The target is a DUF2218 domain-containing protein from cyanobacteria (Cyanophyceae), and the sequence here may be just one domain of it. The site combines a stretch of beta strands with a neighbouring helical surface and loops.

Target sequence: MNHQPFSTQGSSAAFEKEALKRFRQLTALLPSRCQIYREVWGESTVLTLDFEACPTQLATVKDQAMMLLLVADHLGLAQSLLFRLGPKIEGWINFATTDS

The binder is a nanobody, starting from this sequence: EVQLVESGGGVVQPGGSLRLSCAASGFTVSKYHMYWYRQAAGIERELIAAIDASGGTVYVDSVKGRFTISRDNSENTMYLQMNSLRAEDTGLYYCARQPPSPGVNFVDADKIDSWGQGTLVTVSS

Here is the predicted structure of the unmutated complex.
Amino acid sequence: MNHQPFSTQGSSAAFEKEALKRFRQLTALLPSRCQIYREVWGESTVLTLDFEACPTQLATVKDQAMMLLLVADHLGLAQSLLFRLGPKIEGWINFATTDS
Amino acid sequence: EVQLVESGGGVVQPGGSLRLSCAASGFTVSKYHMYWYRQAAGIERELIAAIDASGGTVYVDSVKGRFTISRDNSENTMYLQMNSLRAEDTGLYYCARQPPSPGVNFVDADKIDSWGQGTLVTVSS
């Protein structure tokens, strides 16, 4: 079975909706009341996971932040995740670059 | 010993600018995830900006385009340049740090291990 990741740039609204659906399917631990959407941060796009409707699930899902990031990258949704409680930012994750 | 000391707070009119400093000792600022938090009266501290160990930056929506986080490794100091200040920006501003993790920058407030004492910013006419 071959997967083609979606580009984080230039994706149409239809492709974005399908990629978000696939993200939920591949990350079954994500609560149904967690809202997910892409948003622009500076020159990049992040995948936002908003736990305002399910705040008690935030810590458990953040424990899987690496797996979630890998899935988002695989699907071409984003190379960064942002964790929100509505207007409050509760964390974010991206792939590190070496800085020695 | 680890210390974070904020400075640069003061009274400023709406539309004005301030630059806050967070002088660090006992560790190298560029090796850690660093934060600015704000606390208004009667409200919990809220994240306003962060810079990860790789230099990536994040801002909450209310300050995007007005505030800039940066660091100067020669001074071991993080800064917050605040422009176009509004009354809602009034509060006590804290810096904080978080240890890095291998392979990823996971900026997570639950992992903060040190806080400064805060510097007060008042925006009023």
């Amino acid at each position: 079975m071959n997967h083609q990741p979606f580009s984080t740039q230039g994706s149409s609204a239809a492709f974005e909706k399908e990629a978000l659906k696939r993200f939920r399917q591949l990350t079954a631990l994500l609560p149904s009341r967690c809202q997910i959407y892409r948003e622009v941060w500076g020159e990049s796009t992040v995948l936002t996971l908003d736990f305002e409707a399910c705040p008690t699930q935030l810590a458990t899902v953040k424990d899987q932040a690496m797996m979630l990031l890998l899935v988002a990258d695989h699907l071409g949704l984003a190379q960064s995740l942002l964790f929100r409680l509505g207007p409050k930012i509760e964390g974010w994750i991206n792939f590190a670059t070496t800085d020695s | 010993e680890v210390q974070l000391v904020e400075s640069g707070g003061g009274v400023v009119q709406p539309g004005g600018s301030l630059r806050l400093s967070c002088a660090a000792s006992g560790f190298t600022v560029s090796k850690y995830h660093m934060y600015w938090y704000r606390q208004a009266a009667g409200i919990e501290r809220e994240l306003i900006a962060a810079i990860d160990a790789s230099g990536g930056t994040v801002y909450v929506d209310s300050v995007k385009g007005r505030f800039t986080i940066s660091r100067d490794n020669s001074e071991n100091t993080m800064y917050l340049q605040m422009n176009s200040l509004r009354a809602e920006d009034t509060g006590l501003y804290y810096c904080a740090r978080q240890p890095p993790s291998p392979g990823v920058n996971f900026v997570d407030a639950d992992k903060i291990d040190s806080w400064g004492q805060g510097t007060l910013v008042t925006v009023s006419s």

The nanobody's CDR3 loop pairs backbone to backbone with target Trp92, Asn94 and Ala96, while its CDR2 loop meets target Trp41, Ile89, Trp92 and Asn94. Each variant makes one or two swaps in the incumbent, the best design so far. All structures, and whether each change strengthens or weakens binding, are computed predictions that no measurement has confirmed.

## Variant 1: position 104

The swap is valine 104 to threonine, in CDR3, where the valine rests against target Met66 and Ile93. The variant is far inferior by the score, and the starting design remains the incumbent. No reliable complex is predicted. Threonine has nearly valine's shape, so the likely cost is placing a hydroxyl against a hydrophobic patch.

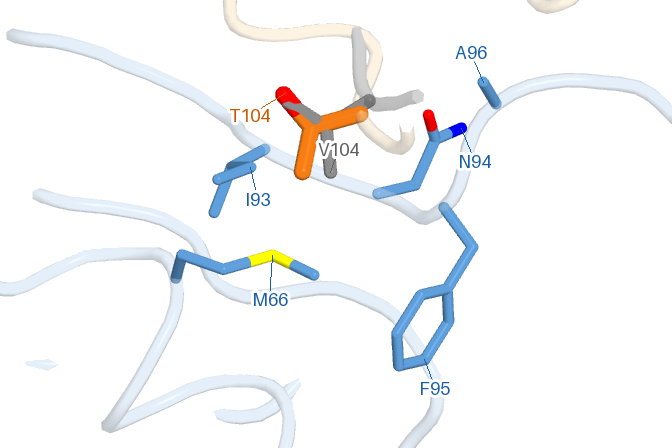
Valine 104 to threonine, with the old side chain gray, the new one orange, and target residues including Met66 and Ile93 blue. In every panel, a dashed line is a polar contact in that particular model; the discussion ignores those that don't recur across predictions.

## Variant 2: positions 105 and 108

CDR3 takes two swaps, asparagine 105 to leucine and aspartate 108 to lysine. Asn105 hydrogen-bonds to target Asn94 through both backbone and side chain and touches Ala96, while Asp108 forms a salt bridge with target Lys62. The pair is expected to hurt greatly and is dropped. The binder cannot be placed with confidence. Lost hydrogen bonding and repulsion between lysines are both plausible causes.

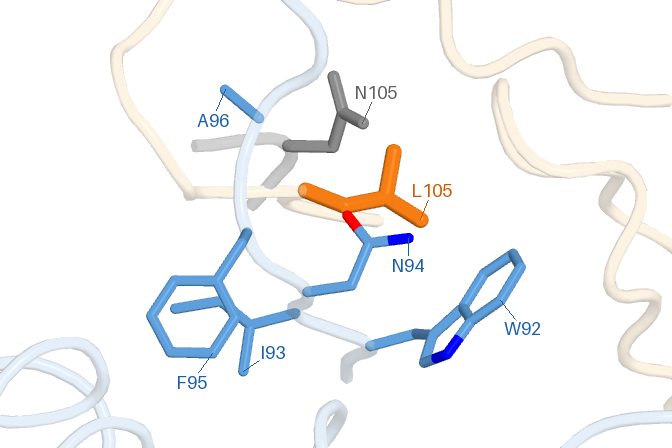
Asparagine 105 to leucine, beside target residues Trp92 through Ala96.

## Variant 3: position 105

Asparagine 105 to arginine changes only the binder's partner for target Asn94 and Ala96. By the score it is far inferior, so the incumbent stays. The binding geometry is uncertain. Arginine can donate hydrogen bonds, but it is probably too long to reproduce asparagine's close fit.

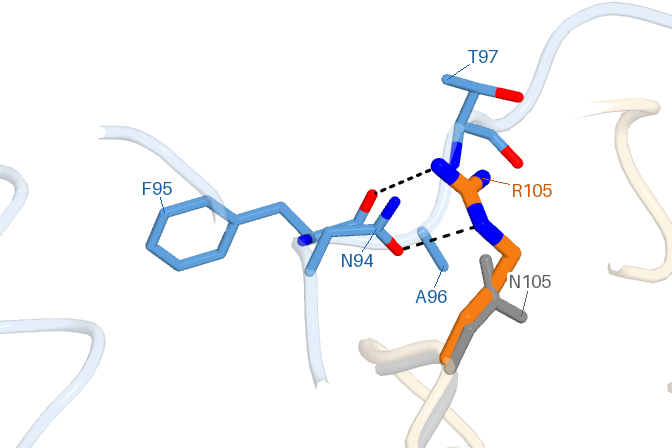
Asparagine 105 to arginine, with target Asn94, Phe95, Ala96 and Thr97.

## Variant 4: positions 52 and 107

Aspartate 52 to phenylalanine in CDR2 accompanies valine 107 to serine in CDR3. Asp52 hydrogen-bonds to target Asn94, and Val107 lies against target Trp92 while pairing with its backbone. These swaps are expected to hurt badly, and neither is kept. No dependable structure emerges. One swap removes a polar partner and the other a nonpolar surface, and either could be responsible.

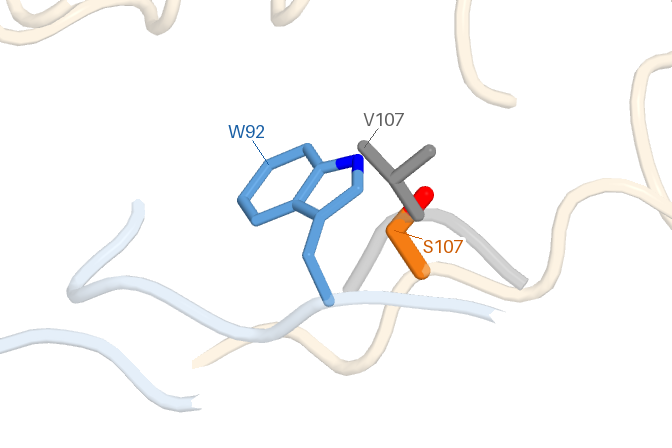
Valine 107 to serine, next to target Trp92.

## Variant 5: position 108

Aspartate 108 to glutamate lengthens the CDR3 side chain that bridges to target Lys62. The result is far inferior by the score and is set aside. The complex is not confidently modelled. Since the charge is unchanged, the position seems to depend on aspartate's reach or its influence on loop shape.

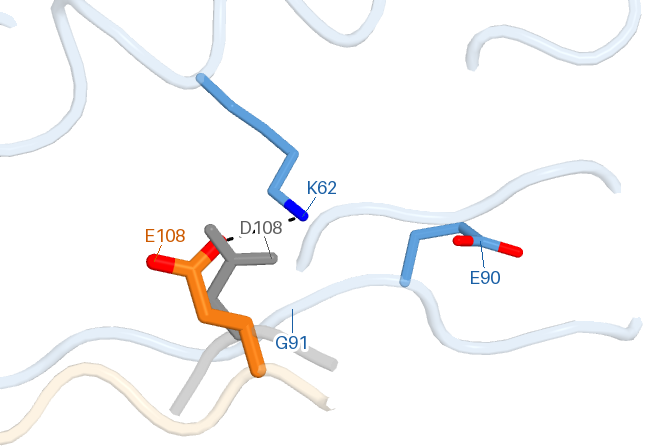
Aspartate 108 to glutamate, with target Lys62, Glu90 and Gly91.

## Variant 6: positions 56 and 58

In CDR2, glycine 56 to tryptophan is paired with valine 58 to glutamate. Gly56 only grazes target Trp92, whereas Val58 contacts target Trp41, Ile89 and Trp92. The variant is about level by the score, and the incumbent holds. Trp56 now meets target Ser80, Trp92 and Asn94, while Glu58 keeps the target tryptophans but loses Ile89. A gain may offset a loss, or neither swap may matter much.

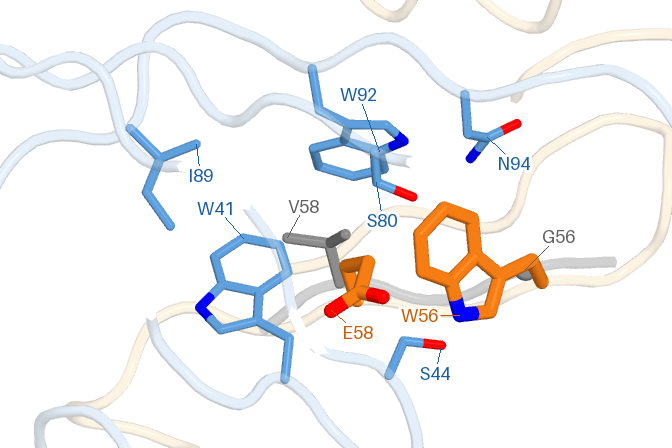
Glycine 56 to tryptophan and valine 58 to glutamate, among target residues including Trp41, Ser80, Ile89 and Trp92.

## Variant 7: positions 56 and 59

Glycine 56 to valine and tyrosine 59 to methionine alter CDR2 residues at the fringe of the site, the first near target Trp92 and the second near Trp41 and Ile89. They are expected to make little difference and are not carried forward. Val56 brushes target Trp92 and Asn94, and Met59 keeps the tyrosine's faint contacts. Such light touches probably contribute little.

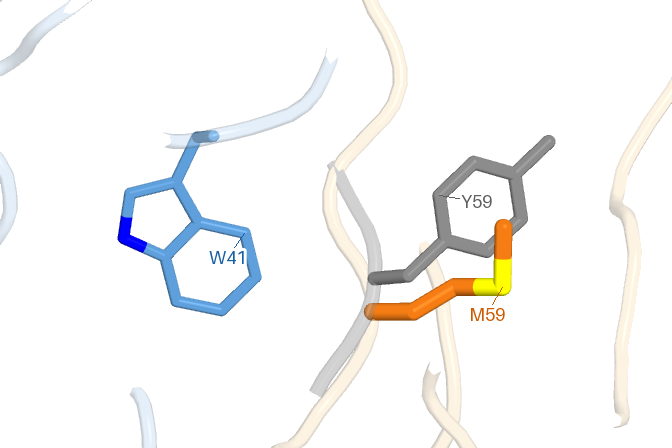
Tyrosine 59 to methionine, near target Trp41.

## Variant 8: position 105

Asparagine 105 to isoleucine puts a branched hydrocarbon where CDR3 hydrogen-bonds to target Asn94 and touches Ala96. It is expected to hurt severely, leaving the incumbent in place. No trustworthy binding mode is found. Taken with the leucine and arginine variants, this suggests a need for a side chain that is both compact and polar.

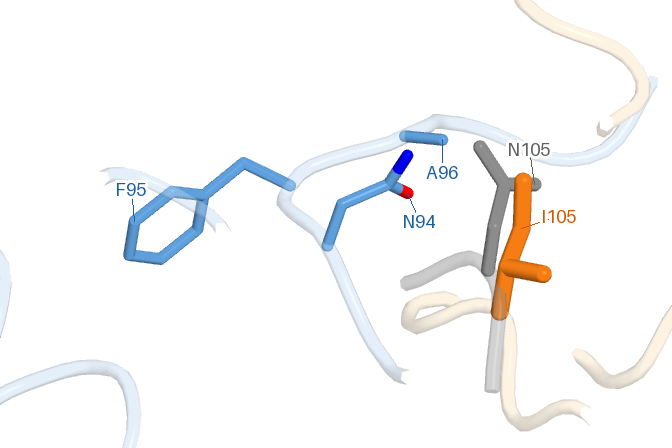
Asparagine 105 to isoleucine, with target Asn94, Phe95 and Ala96.

## Variant 9: positions 54 and 106

Serine 54 to arginine in CDR2 comes with phenylalanine 106 to tryptophan in CDR3. Ser54 skims target Ala96, and Phe106 sits against target Lys62, Ala65 and Ile93. The combination is inferior by the score and is not adopted. Without a reliable model of the complex, the contacts cannot say which larger side chain is at fault.

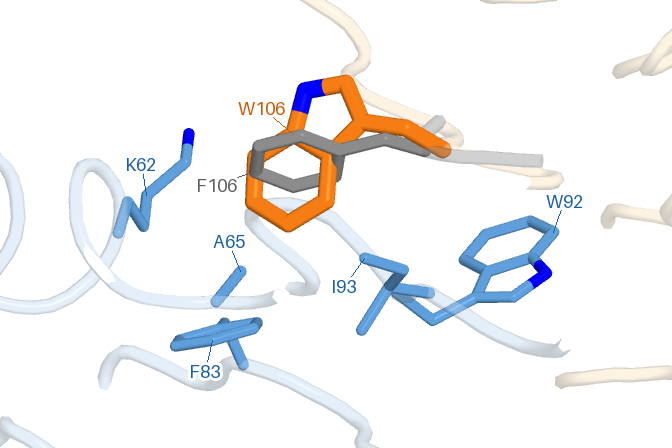
Phenylalanine 106 to tryptophan, with target Lys62, Ala65, Phe83, Trp92 and Ile93.

## Variant 10: position 109

Alanine 109 to proline changes a CDR3 residue that just reaches target Glu90. This variant is superior by the score and becomes the incumbent. Pro109 makes fuller contact with Glu90. Proline also restricts the backbone, so it may steady the loop in its bound shape.

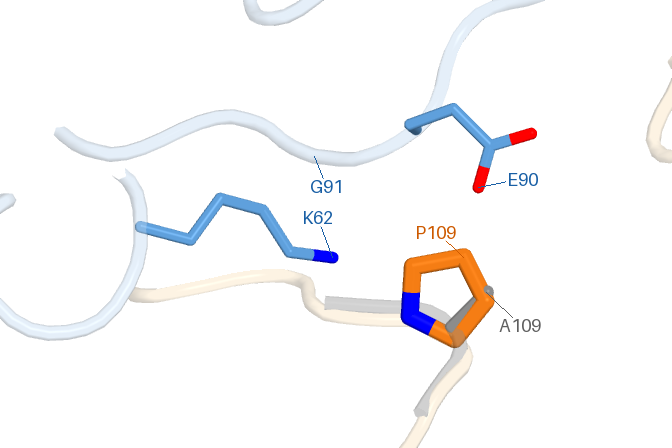
Alanine 109 to proline, with target Lys62, Glu90 and Gly91.

## Variant 11: positions 31 and 103

The swaps are lysine 31 to valine in CDR1 and glycine 103 to alanine in CDR3. Lys31 has no consistent target contact, and Gly103 pairs with the backbone of target Ala96. Together they are expected to hurt, so both are dropped. Val31 likewise finds no lasting partner, and Ala103 keeps the backbone bond. Elsewhere, binder Val58 gains contact with target Ile89, but binder Asp52 loses its bond to Asn94 and binder Asn105 its contact with Ala96. The harm may be indirect and cannot be assigned to either swap.

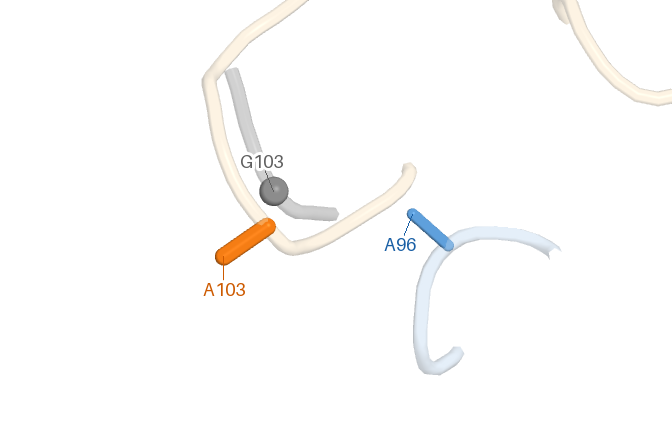
Glycine 103 to alanine, beside target Ala96.

## Variant 12: position 108

Aspartate 108 to glycine removes the CDR3 side chain that pairs with target Lys62. The variant is far inferior by the score and is discarded. Its placement on the target is unresolved. Glycine cannot form the salt bridge and may loosen the loop. Alongside the glutamate result, this implies that precise geometry matters, probably together with charge.

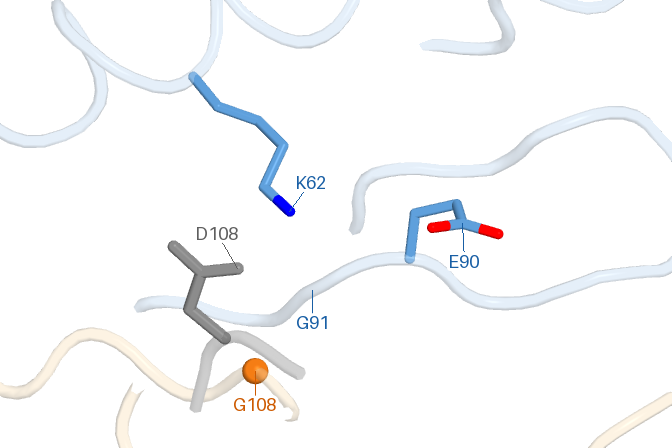
Aspartate 108 to glycine, with target Lys62, Glu90 and Gly91.

## Variant 13: positions 54 and 106

Here serine 54 to aspartate joins phenylalanine 106 to tryptophan. In the incumbent, Ser54 lightly touches target Ala96 and Thr97, and Phe106 contacts target Lys62, Ala65 and Ile93. The pair is expected to help, and both swaps join Pro109 in the new incumbent.

Asp54 settles against target Thr97, hydrogen-bonding to its backbone and side chain. Trp106 keeps the phenylalanine's contacts and extends to target Phe83, Gly91 and Trp92, apparently filling more space between helix and strands. The contrast with variant 9 suggests that arginine was the trouble there, although Pro109 also differs. Tryptophan's own contribution is not isolated.

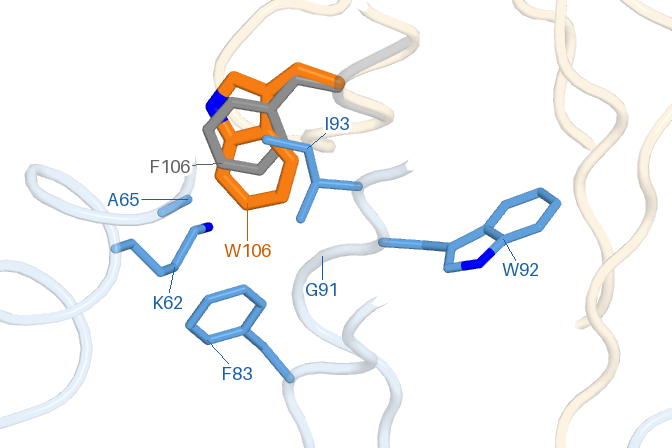
Phenylalanine 106 to tryptophan, among target Lys62, Ala65, Phe83, Gly91, Trp92 and Ile93.

## Variant 14: position 58

Valine 58 to isoleucine adds a carbon to the CDR2 side chain now lying against target Trp41 and Trp92. Superior by the score, this variant takes over as incumbent. Ile58 has the same partners, so the likely explanation is a snugger fit against their aromatic rings.

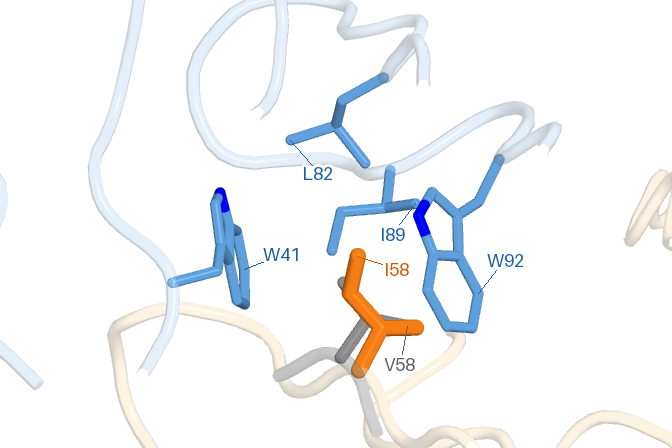
Valine 58 to isoleucine, with target Trp41, Leu82, Ile89 and Trp92.

## Variant 15: positions 56 and 107

Glycine 56 to aspartate and valine 107 to threonine both border target Trp92. Gly56 scarcely reaches it, while Val107 leans on it and bonds to its backbone. The swaps are expected to hurt greatly, and the incumbent stands. Both new residues contact Trp92, and the backbone bond survives. Binder Leu47 gains contact with target Ile89, while binder Asn105 loses its close fit against Asn94. Polar groups may be costly to bury beside the tryptophan ring, but neither swap is tested alone.

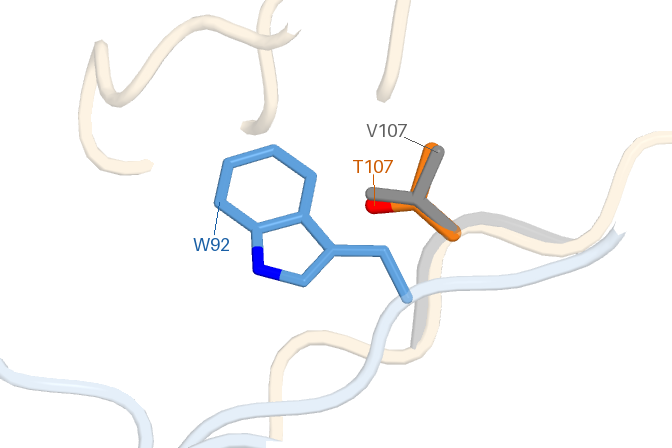
Valine 107 to threonine, next to target Trp92.

## Variant 16: position 103

Glycine 103 to isoleucine adds bulk where CDR3 bonds to the backbone of target Ala96. The score is essentially unchanged, and the incumbent keeps its glycine. Ile103 makes the same bond, which plausibly depends little on the side chain. Crowding at this position is therefore an unlikely explanation for variant 11.

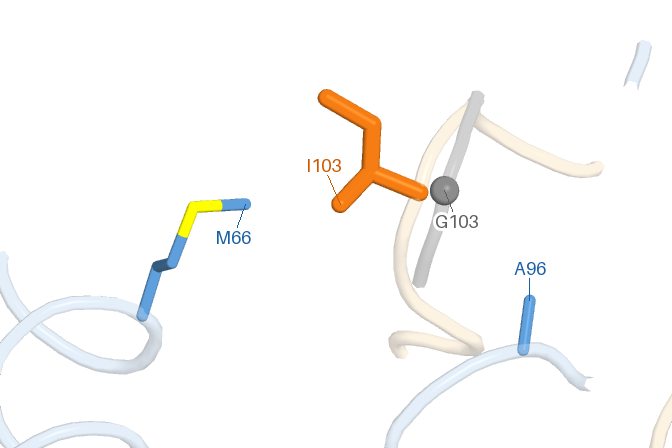
Glycine 103 to isoleucine, with target Met66 and Ala96.

## Variant 17: position 54

Aspartate 54 to methionine replaces the CDR2 residue that hydrogen-bonds to target Thr97. The variant is far inferior by the score, so aspartate stays. Met54 touches target Ala96 and Thr97 without those bonds. Binder Leu47 gains contact with target Ile89, but binder Asp52 loses its bond to Asn94, and binder Gly103 and Asn105 lose their respective bond and contact with Ala96. Asp54 thus appears to anchor this end of the interface.

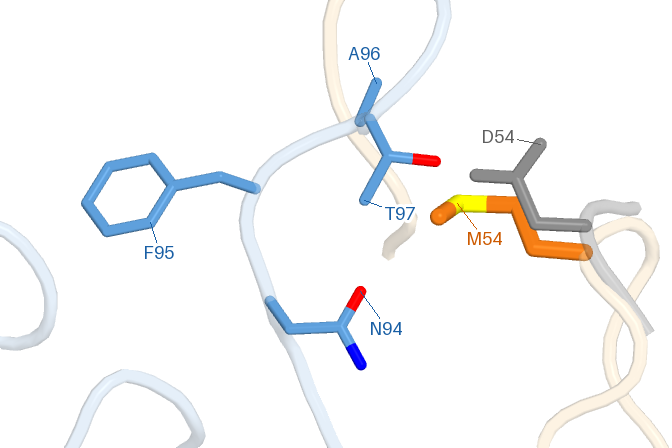
Aspartate 54 to methionine, with target Asn94, Phe95, Ala96 and Thr97.

## What the predictions favor

The best design is variant 14, which carries serine 54 to aspartate, valine 58 to isoleucine, phenylalanine 106 to tryptophan and alanine 109 to proline. It is far superior to the start by the score, and its interface is confidently predicted.

Its sequence is: EVQLVESGGGVVQPGGSLRLSCAASGFTVSKYHMYWYRQAAGIERELIAAIDADGGTIYVDSVKGRFTISRDNSENTMYLQMNSLRAEDTGLYYCARQPPSPGVNWVDPDKIDSWGQGTLVTVSS

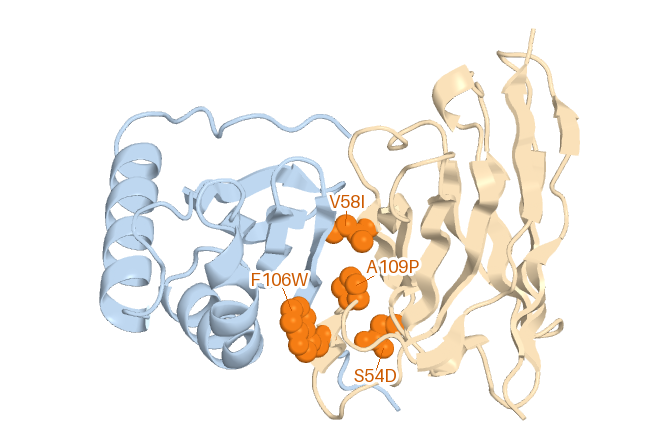
The whole final complex, with the target pale blue, the binder pale orange, and side chains that differ from the start as orange spheres.

The predictions favor a CDR3 whose backbone at positions 103, 105 and 107 pairs with target Ala96, Asn94 and Trp92. Along that loop they prefer nonpolar valine at 104 against target Met66 and Ile93, compact asparagine at 105 for target Asn94, aspartate at 108 for target Lys62, and proline at 109 beside target Glu90. A large aromatic at 106 and valine at 107 also fit, though that evidence comes from paired swaps.

In CDR2, they favor a short hydrogen-bond acceptor at 54 for target Thr97 and isoleucine at 58 against target Trp41 and Trp92. Binder Asp52 bonds to target Asn94, and binder Asp61 and Asp110 bridge to target Arg84 and Lys62 respectively, but none of these is tested alone.

Binder positions 56, 59 and 103 accept some changes without predicted gain. The swaps to avoid are those that add polarity at 104 and probably 107, remove the hydrogen bonding at 54, or alter the length or chemistry of 105 and 108, where even aspartate to glutamate is expected to hurt greatly.